# Minibinder design against a tail assembly chaperone protein

Target sequence: MDKKLLDALAAKAEQRKADKAKAKQFEVGGQMLDFVKIGHTAQLDAYEAFIEASGNVSTSLSIAAQVIYDCCPALQEPALHAALGITDPYDTVWALMSVREVNVLGQQIFAWLELLPEDENAKAEQDPAKN

Starting binder sequence: RRRRRERRQRLARAAFRAGLNWREVFGPDGLDDVEDDEEFIERALEAVRPYLDDEELEEFLEELEQ

Structure prediction before any mutation:
Amino acid sequence: MDKKLLDALAAKAEQRKADKAKAKQFEVGGQMLDFVKIGHTAQLDAYEAFIEASGNVSTSLSIAAQVIYDCCPALQEPALHAALGITDPYDTVWALMSVREVNVLGQQIFAWLELLPEDENAKAEQDPAKN
Amino acid sequence: RRRRRERRQRLARAAFRAGLNWREVFGPDGLDDVEDDEEFIERALEAVRPYLDDEELEEFLEELEQ
Repeated sequence: MDKKLLDALAAKAEQRKADKAKAKQFEVGGQMLDFVKIGHTAQLDAYEAFIEASGNVSTSLSIAAQVIYDCCPALQEPALHAALGITDPYDTVWALMSVREVNVLGQQIFAWLELLPEDENAKAEQDPAKN
Repeated sequence: RRRRRERRQRLARAAFRAGLNWREVFGPDGLDDVEDDEEFIERALEAVRPYLDDEELEEFLEELEQ
């Protein structure tokens, strides 16, 4: 087995193990899919672009769709792309989700990535200790 | 920032056209920490090389340099 190929497969296996341990599920097209965090630079770039697009609905939604795609490995599968008959990777999201769903999930992902300010009053109302 | 986001988009489209799962090939960081565009291309080619033959690599490079 070629050492380059072996190294690539081993790295992929290690990444999958780490992703499983930290995945969060969100609904896409009626299915609960695993979402995994993208790198910190990509998180900040996406959030900054989203803030800069304030007031431009089309741009804001495009950024949300990109984040949904980037964080969801299942949407990146070539077999899915072929089945949907798409010609652009981000159209995978639009083939499965409405505009409202993309907007809602995009904000949920930014909160999950800890990029949105948390409401301190909402935290104060929650009881973190059940016992 | 805009340039890095557009570069990321090109990478995602190149992987899509090559029939590759973007995250599995490039990992969670997606080469976003690479500041130099020429180094980015070199690293992207290195990452996809185990999966593509020469003709596919040429097509990947063409898409990446769009």

The site on the tail assembly chaperone protein is mostly helical. The first helix of the 66-residue binder runs past the target's acidic D45, E48, E52 and D70 to a less polar patch around target P89 and Y90. The start of its second helix sits near target D19, V36, P73 and Q76, beside the basic K12, R16 and K20. The following binder loop meets target G39 and T41.

All structures and binding effects described here are predicted by computation, and none is measured in a laboratory. Each design is compared with the reference, meaning the best design so far, beginning with the starting binder.

## 1. Q9->W + Y51->A

Binder Q9, in the first helix, hydrogen-bonds to target Q66 and rests against Q66 and Y90. Binder Y51, in the third helix, only grazes target A8 and K12.

This design is a poorer predicted binder, and neither edit is kept. It has no reliable pose from which to read new contacts. Tryptophan may be too bulky for the space glutamine occupies, but its effect cannot be separated from the loss of the tyrosine ring.

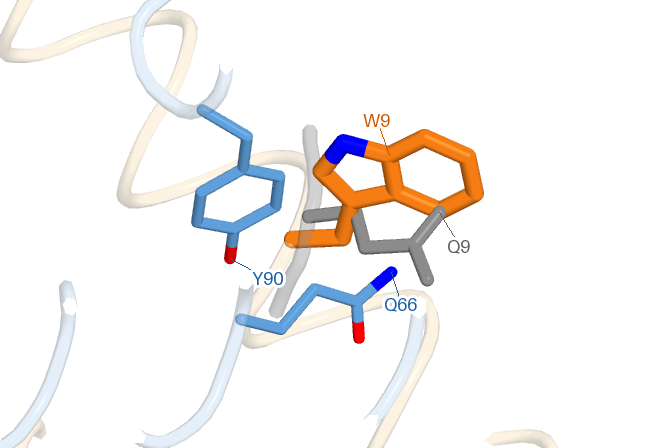
Q9->W beside target Q66 and Y90, with the old side chain in gray, the new one in orange and target residues in blue. These views use one predicted model apiece and draw its polar contacts as dashes; the text counts only contacts that most of the models share.

## 2. Q9->F + A12->L

Phenylalanine replaces the same glutamine next to target Q66 and Y90. One helical turn along, leucine replaces binder A12, which just reaches target P89 and Y90.

Predicted binding is far poorer, so the reference stays. The binder again cannot be placed with confidence. Two larger side chains on one helix face could crowd target Y90, and phenylalanine cannot supply the hydrogen bond to Q66, though either edit might be responsible.

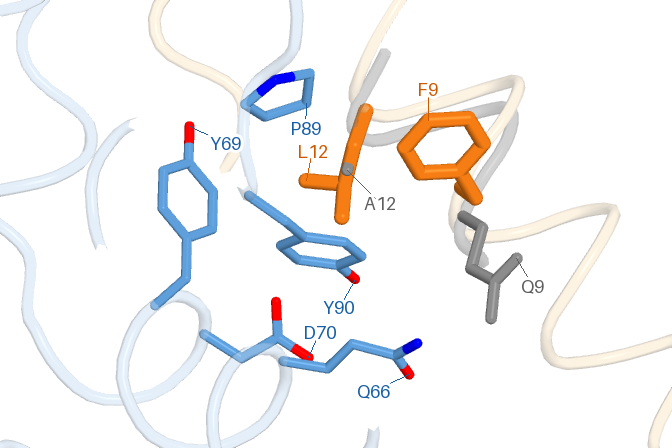
Q9->F + A12->L near target Q66, Y69, D70, P89 and Y90.

## 3. P50->V

Binder P50 lies in the third helix, where its ring leans on target A8.

The design is predicted to bind about as well as the reference, and the edit is not carried forward. Valine makes no consistent contact with the target, which suggests that the contact with A8 contributes little.

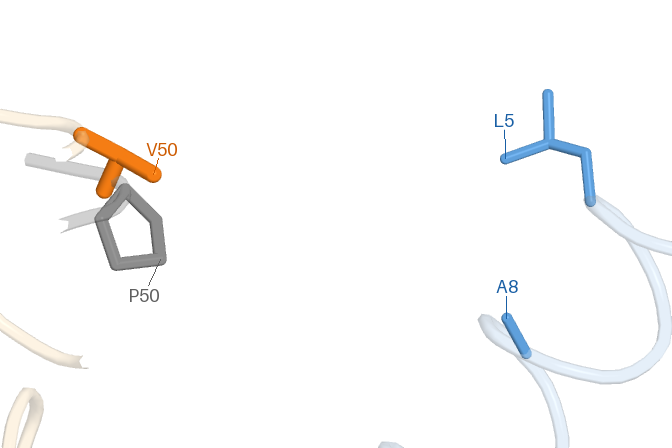
P50->V near target L5 and A8.

## 4. Q9->V + Y51->I

Both edits introduce branched hydrophobic side chains, one where binder Q9 meets target Q66 and Y90, the other where binder Y51 brushes target A8 and K12.

Predicted binding is essentially unchanged, and the reference remains. Binder V9 still touches target Y90 but gives up Q66, while I51 has no lasting contact. Binder N21 also stops packing against target Q76. The hydrogen bond at position 9 thus appears dispensable, making bulk a likelier problem for the earlier aromatic replacements.

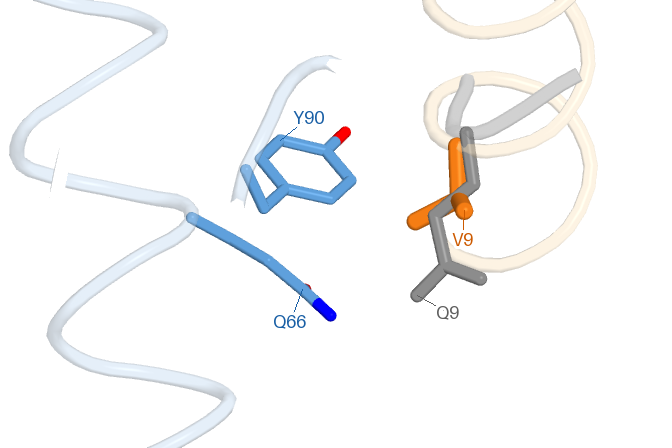
Q9->V beside target Q66 and Y90.

## 5. Q9->R + R23->K

Arginine puts a long, charged side chain in place of binder Q9, beside target Q66 and Y90. Binder R23, in the second helix, forms a salt bridge with target D19, touches V36 and hydrogen-bonds to the K37 backbone, while its own backbone bonds to Q76.

The pair gives a far poorer predicted binder and is dropped. No dependable pose emerges. Lysine keeps the charge at position 23 but has less reach and no flat guanidinium group, and arginine may be too large at position 9. Either could account for the loss.

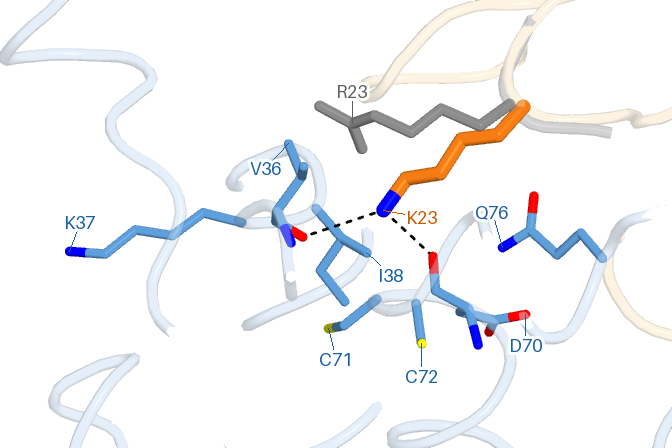
R23->K with nearby target residues including V36, K37, D70 and Q76.

## 6. G19->M

Binder G19 sits in the loop between the first two helices, in marginal contact with target P78.

With methionine, predicted binding is far poorer, and glycine stays. There is no trustworthy pose to explain why. Glycine can take backbone angles that are costly for other residues, so the turn may depend on it, or there may be no room for a side chain so near the target.

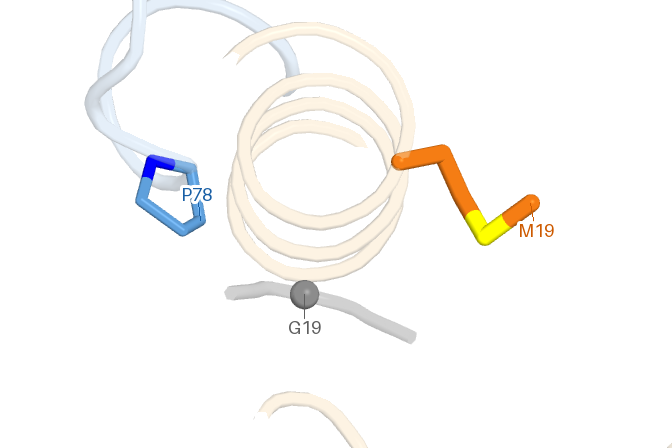
G19->M near target P78, with the variant laid onto the reference's pose.

## 7. R23->Y

This edit exchanges charge for an aromatic ring where binder R23 pairs with target D19 and contacts V36, K37 and Q76.

The design is a better predicted binder and becomes the reference. Binder Y23 hydrogen-bonds to target D19, packs against D19, V36 and P73, and retains the backbone bond to Q76. Elsewhere, binder R8 gains packing with target D70, and binder R2 loses its salt bridge to target E52. Tyrosine probably suits this mixed surface because its ring covers nonpolar residues while its hydroxyl still satisfies the aspartate.

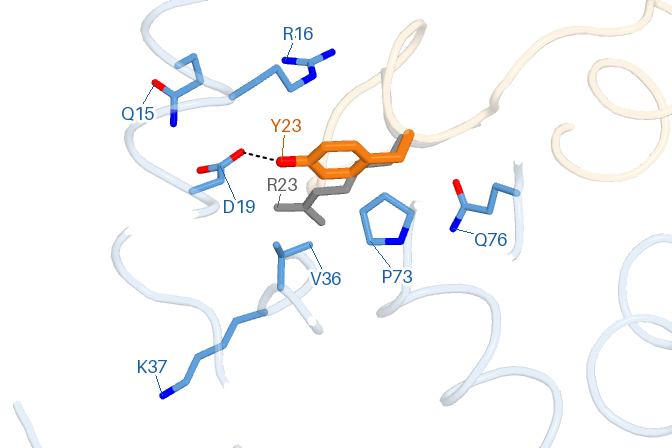
R23->Y among target residues including R16, D19, V36, P73 and Q76.

## 8. W22->F

Binder W22, at the start of the second helix, lies against target Q76.

Phenylalanine makes a better predicted binder and is carried forward. It touches the same target residue, so the local contact does not explain the gain. Farther away, binder D29 gains a hydrogen bond to the target G39 backbone and binder D32 packs against target A42, while the salt bridge from binder R1 to target E48 disappears. The smaller ring may let the helix and following loop settle differently.

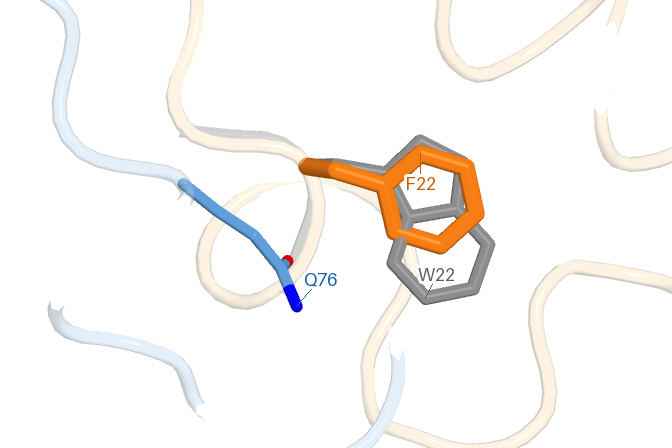
W22->F beside target Q76.

## 9. G30->A + D53->S

Binder G30 and D53 are both in loops, and neither makes sustained contact with the target.

Together the edits yield a better predicted binder, which takes over as the reference. The new residues make no steady contact either, but the second helix changes partners. Binder Y23 trades packing against target D19 for K20, binder E24 moves its salt bridge from target R16 to K20, and the binder V25 backbone bonds to R16. The bond from binder D29 to target G39 is lost. An indirect effect, such as alanine stiffening its loop, is plausible, but neither edit can be credited alone.

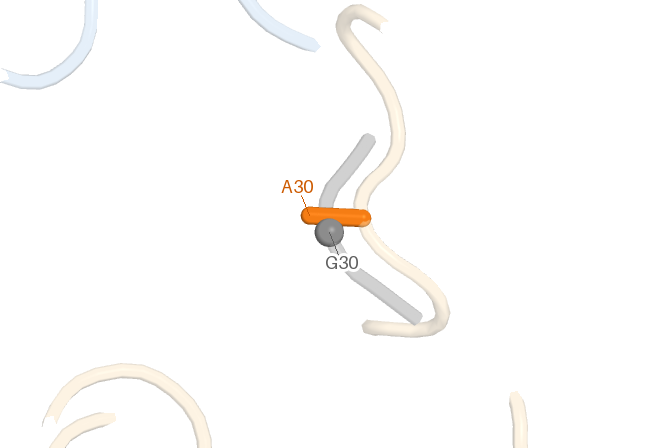
G30->A, with no target residue close enough to be drawn.

## 10. E24->D + P28->Y

Binder E24 has a salt bridge to target K20 and a backbone hydrogen bond to R16. Binder P28, in the loop after the second helix, rests on target I38 and shares a backbone-to-backbone hydrogen bond with G39.

The result is a poorer predicted binder, and both edits are discarded. Binder Y28 preserves the proline's contacts and adds packing against target G39. Binder D24 pairs with target R16 and bonds through its backbone to K12, but lies near the negative E77. Contacts from binder Y23 to target K20 and binder V25 to target R16 vanish. Charge repulsion may contribute, as may the loss of proline's rigidity.

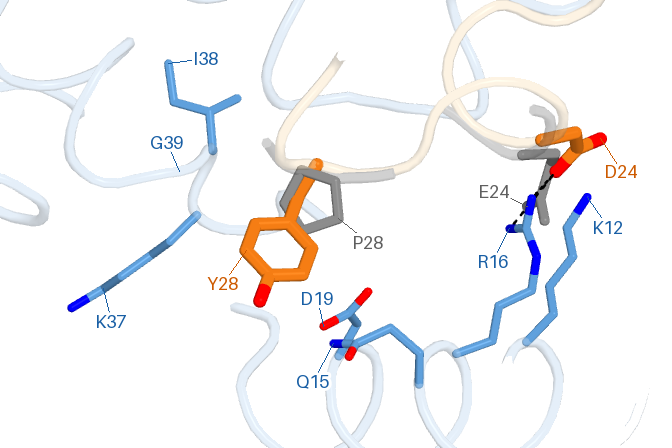
E24->D + P28->Y with target residues including K12, R16, I38 and G39.

## 11. A12->V + D29->E

Binder A12 only skims target P89 and Y90, and binder D29, in the loop, has a similarly faint contact with target G39.

Predicted binding improves, and both edits enter the reference. Binder V12 nestles against target Y69, P89 and Y90, whereas E29 remains at the margin. Binder R8 shifts its packing from target D70 to A42, and packing is lost from binder Q9 to target Q66 and binder F22 to target Q76. Valine filling a small hydrophobic gap is the likeliest explanation, although it is not tested alone.

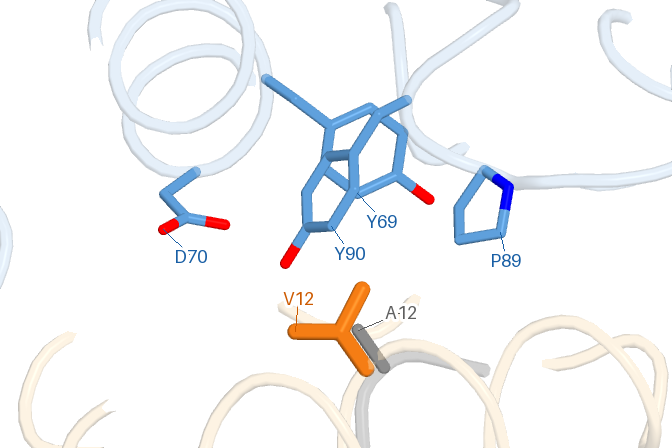
A12->V near target Y69, D70, P89 and Y90.

## 12. R2->K + Y23->L

In the reference, binder R2 in the first helix again pairs with target E52. Binder Y23 packs against target R16, K20, V36 and P73, hydrogen-bonds to D19, and bonds through its backbone to R16 and Q76.

This is a far poorer predicted binder, so the reference holds. Its pose is too uncertain to assign contacts. Lysine conserves the charge at position 2, whereas leucine removes both ring and hydroxyl at position 23, making it the stronger suspect without isolating it.

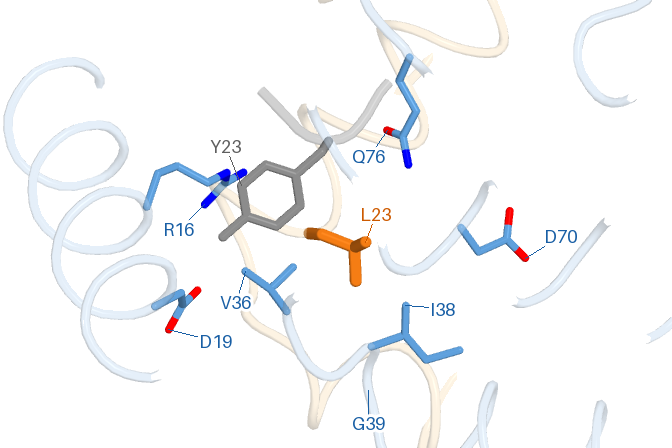
Y23->L laid onto the reference's pose, near target residues including R16, D19, V36 and Q76.

## 13. V12->R + N21->P

Binder V12 occupies the patch formed by target Y69, P89 and Y90. Binder N21, just before the second helix, hydrogen-bonds to target E77 and the P73 backbone and touches Q76.

Predicted binding falls sharply, and neither edit is retained. Binder R12 contacts target Y69, hydrogen-bonds to Y90 and forms a salt bridge with D70, but leaves P89. Binder R8 switches its salt bridge from target D70 to D45, and binder R5 loses target D45 and Q66. Binder P21 touches only target P78. The new salt bridge seems to displace existing interactions, while proline removes two hydrogen bonds, and both may be costly.

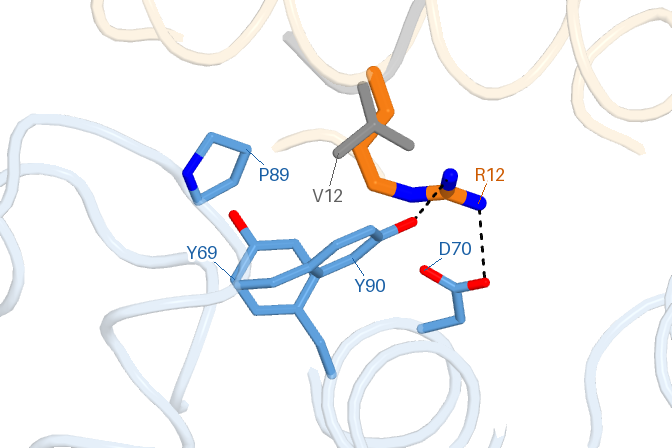
V12->R near target Y69, D70, P89 and Y90.

## 14. R5->L

Binder R5, in the first helix, lies along target D45 and A49 and hydrogen-bonds to Q66.

Leucine gives a poorer predicted binder, so arginine stays. Binder L5 scarcely reaches target D45 and A49 and cannot make the hydrogen bond. At a distance, binder Y23 loses packing with target R16 and K20, and binder E24 loses its salt bridge. Arginine's length and polar tip probably help seat the whole binder.

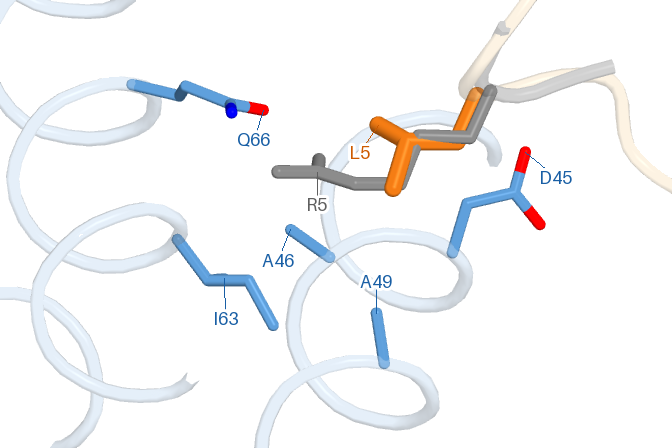
R5->L near target D45, A46, A49, I63 and Q66.

## 15. R2->I + F16->I

Binder R2 pairs with target E52. Toward the other end of the first helix, binder F16 spreads across target H81, I86, T87, D88 and P89.

The design is a far poorer predicted binder and is set aside. Binder I2 has no stable contact, I16 reaches only target H81 and P89, and binder R13 no longer packs against target Y90. Isoleucine apparently cannot cover the target loop as the flat ring does. The lost salt bridge may also matter, although design 7 improves despite losing it.

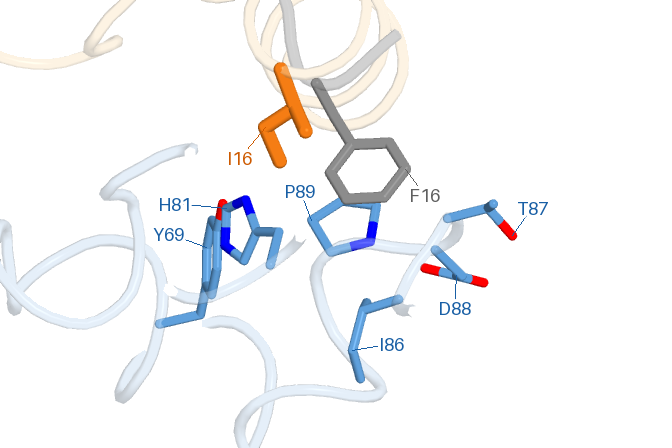
F16->I near target Y69, H81, I86, T87, D88 and P89.

## 16. Y23->Q

Glutamine offers a polar group without a ring where binder Y23 bonds to target D19 and packs against R16, K20, V36 and P73.

Predicted binding is poorer, and tyrosine is kept. Binder Q23 holds only the packing with target P73 and the backbone bond to Q76, and binder E24 loses its salt bridge to target K20. This single edit suggests that hydrogen-bonding ability is insufficient here without the ring's reach and surface.

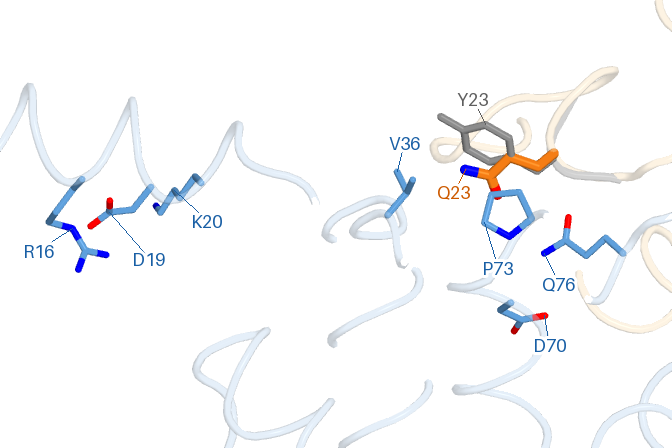
Y23->Q among target residues including R16, D19, K20, V36, P73 and Q76.

## The final design and what the target wants

The best design overall is design 11: RRRRRERRQRLVRAAFRAGLNFYEVFGPEALDDVEDDEEFIERALEAVRPYLSDEELEEFLEELEQ

It carries A12->V + W22->F + R23->Y + D29->E + G30->A + D53->S. It is a far better predicted binder than the starting sequence, and its interface is modelled with confidence.

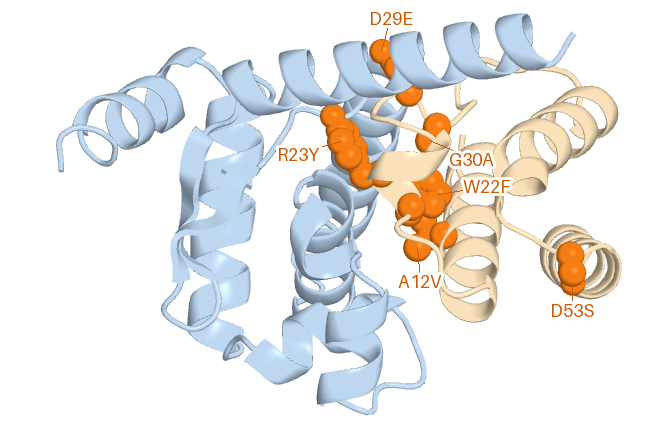
The final complex, with the target in pale blue, the binder in pale orange and side chains that differ from the start as orange spheres.

Along the binder's first helix, the predictions favor arginines facing the target's acidic surface. R2, R4, R8 and R13 form salt bridges, and R5 does better than leucine. The patch around target P89 and Y90 appears to suit a compact hydrophobic residue at binder position 12, an aromatic ring at 16, and glutamine or valine at 9, although this evidence comes from paired edits.

Around the binder's second helix, single edits favor glycine at 19, phenylalanine over tryptophan at 22, and tyrosine at 23, where it combines broad packing with a hydrogen bond to target D19. Binder N21, E24 and the P28 backbone supply further polar contacts, while positions 50 and 51 seem to matter little.

The predictions argue against large side chains at binder position 9, methionine at 19, and shorter or ringless replacements for R5, F16 and Y23. Designs carrying leucine or arginine at 12, proline at 21, or aspartate at 24 with tyrosine at 28 also fare worse, though none of those edits is tested alone.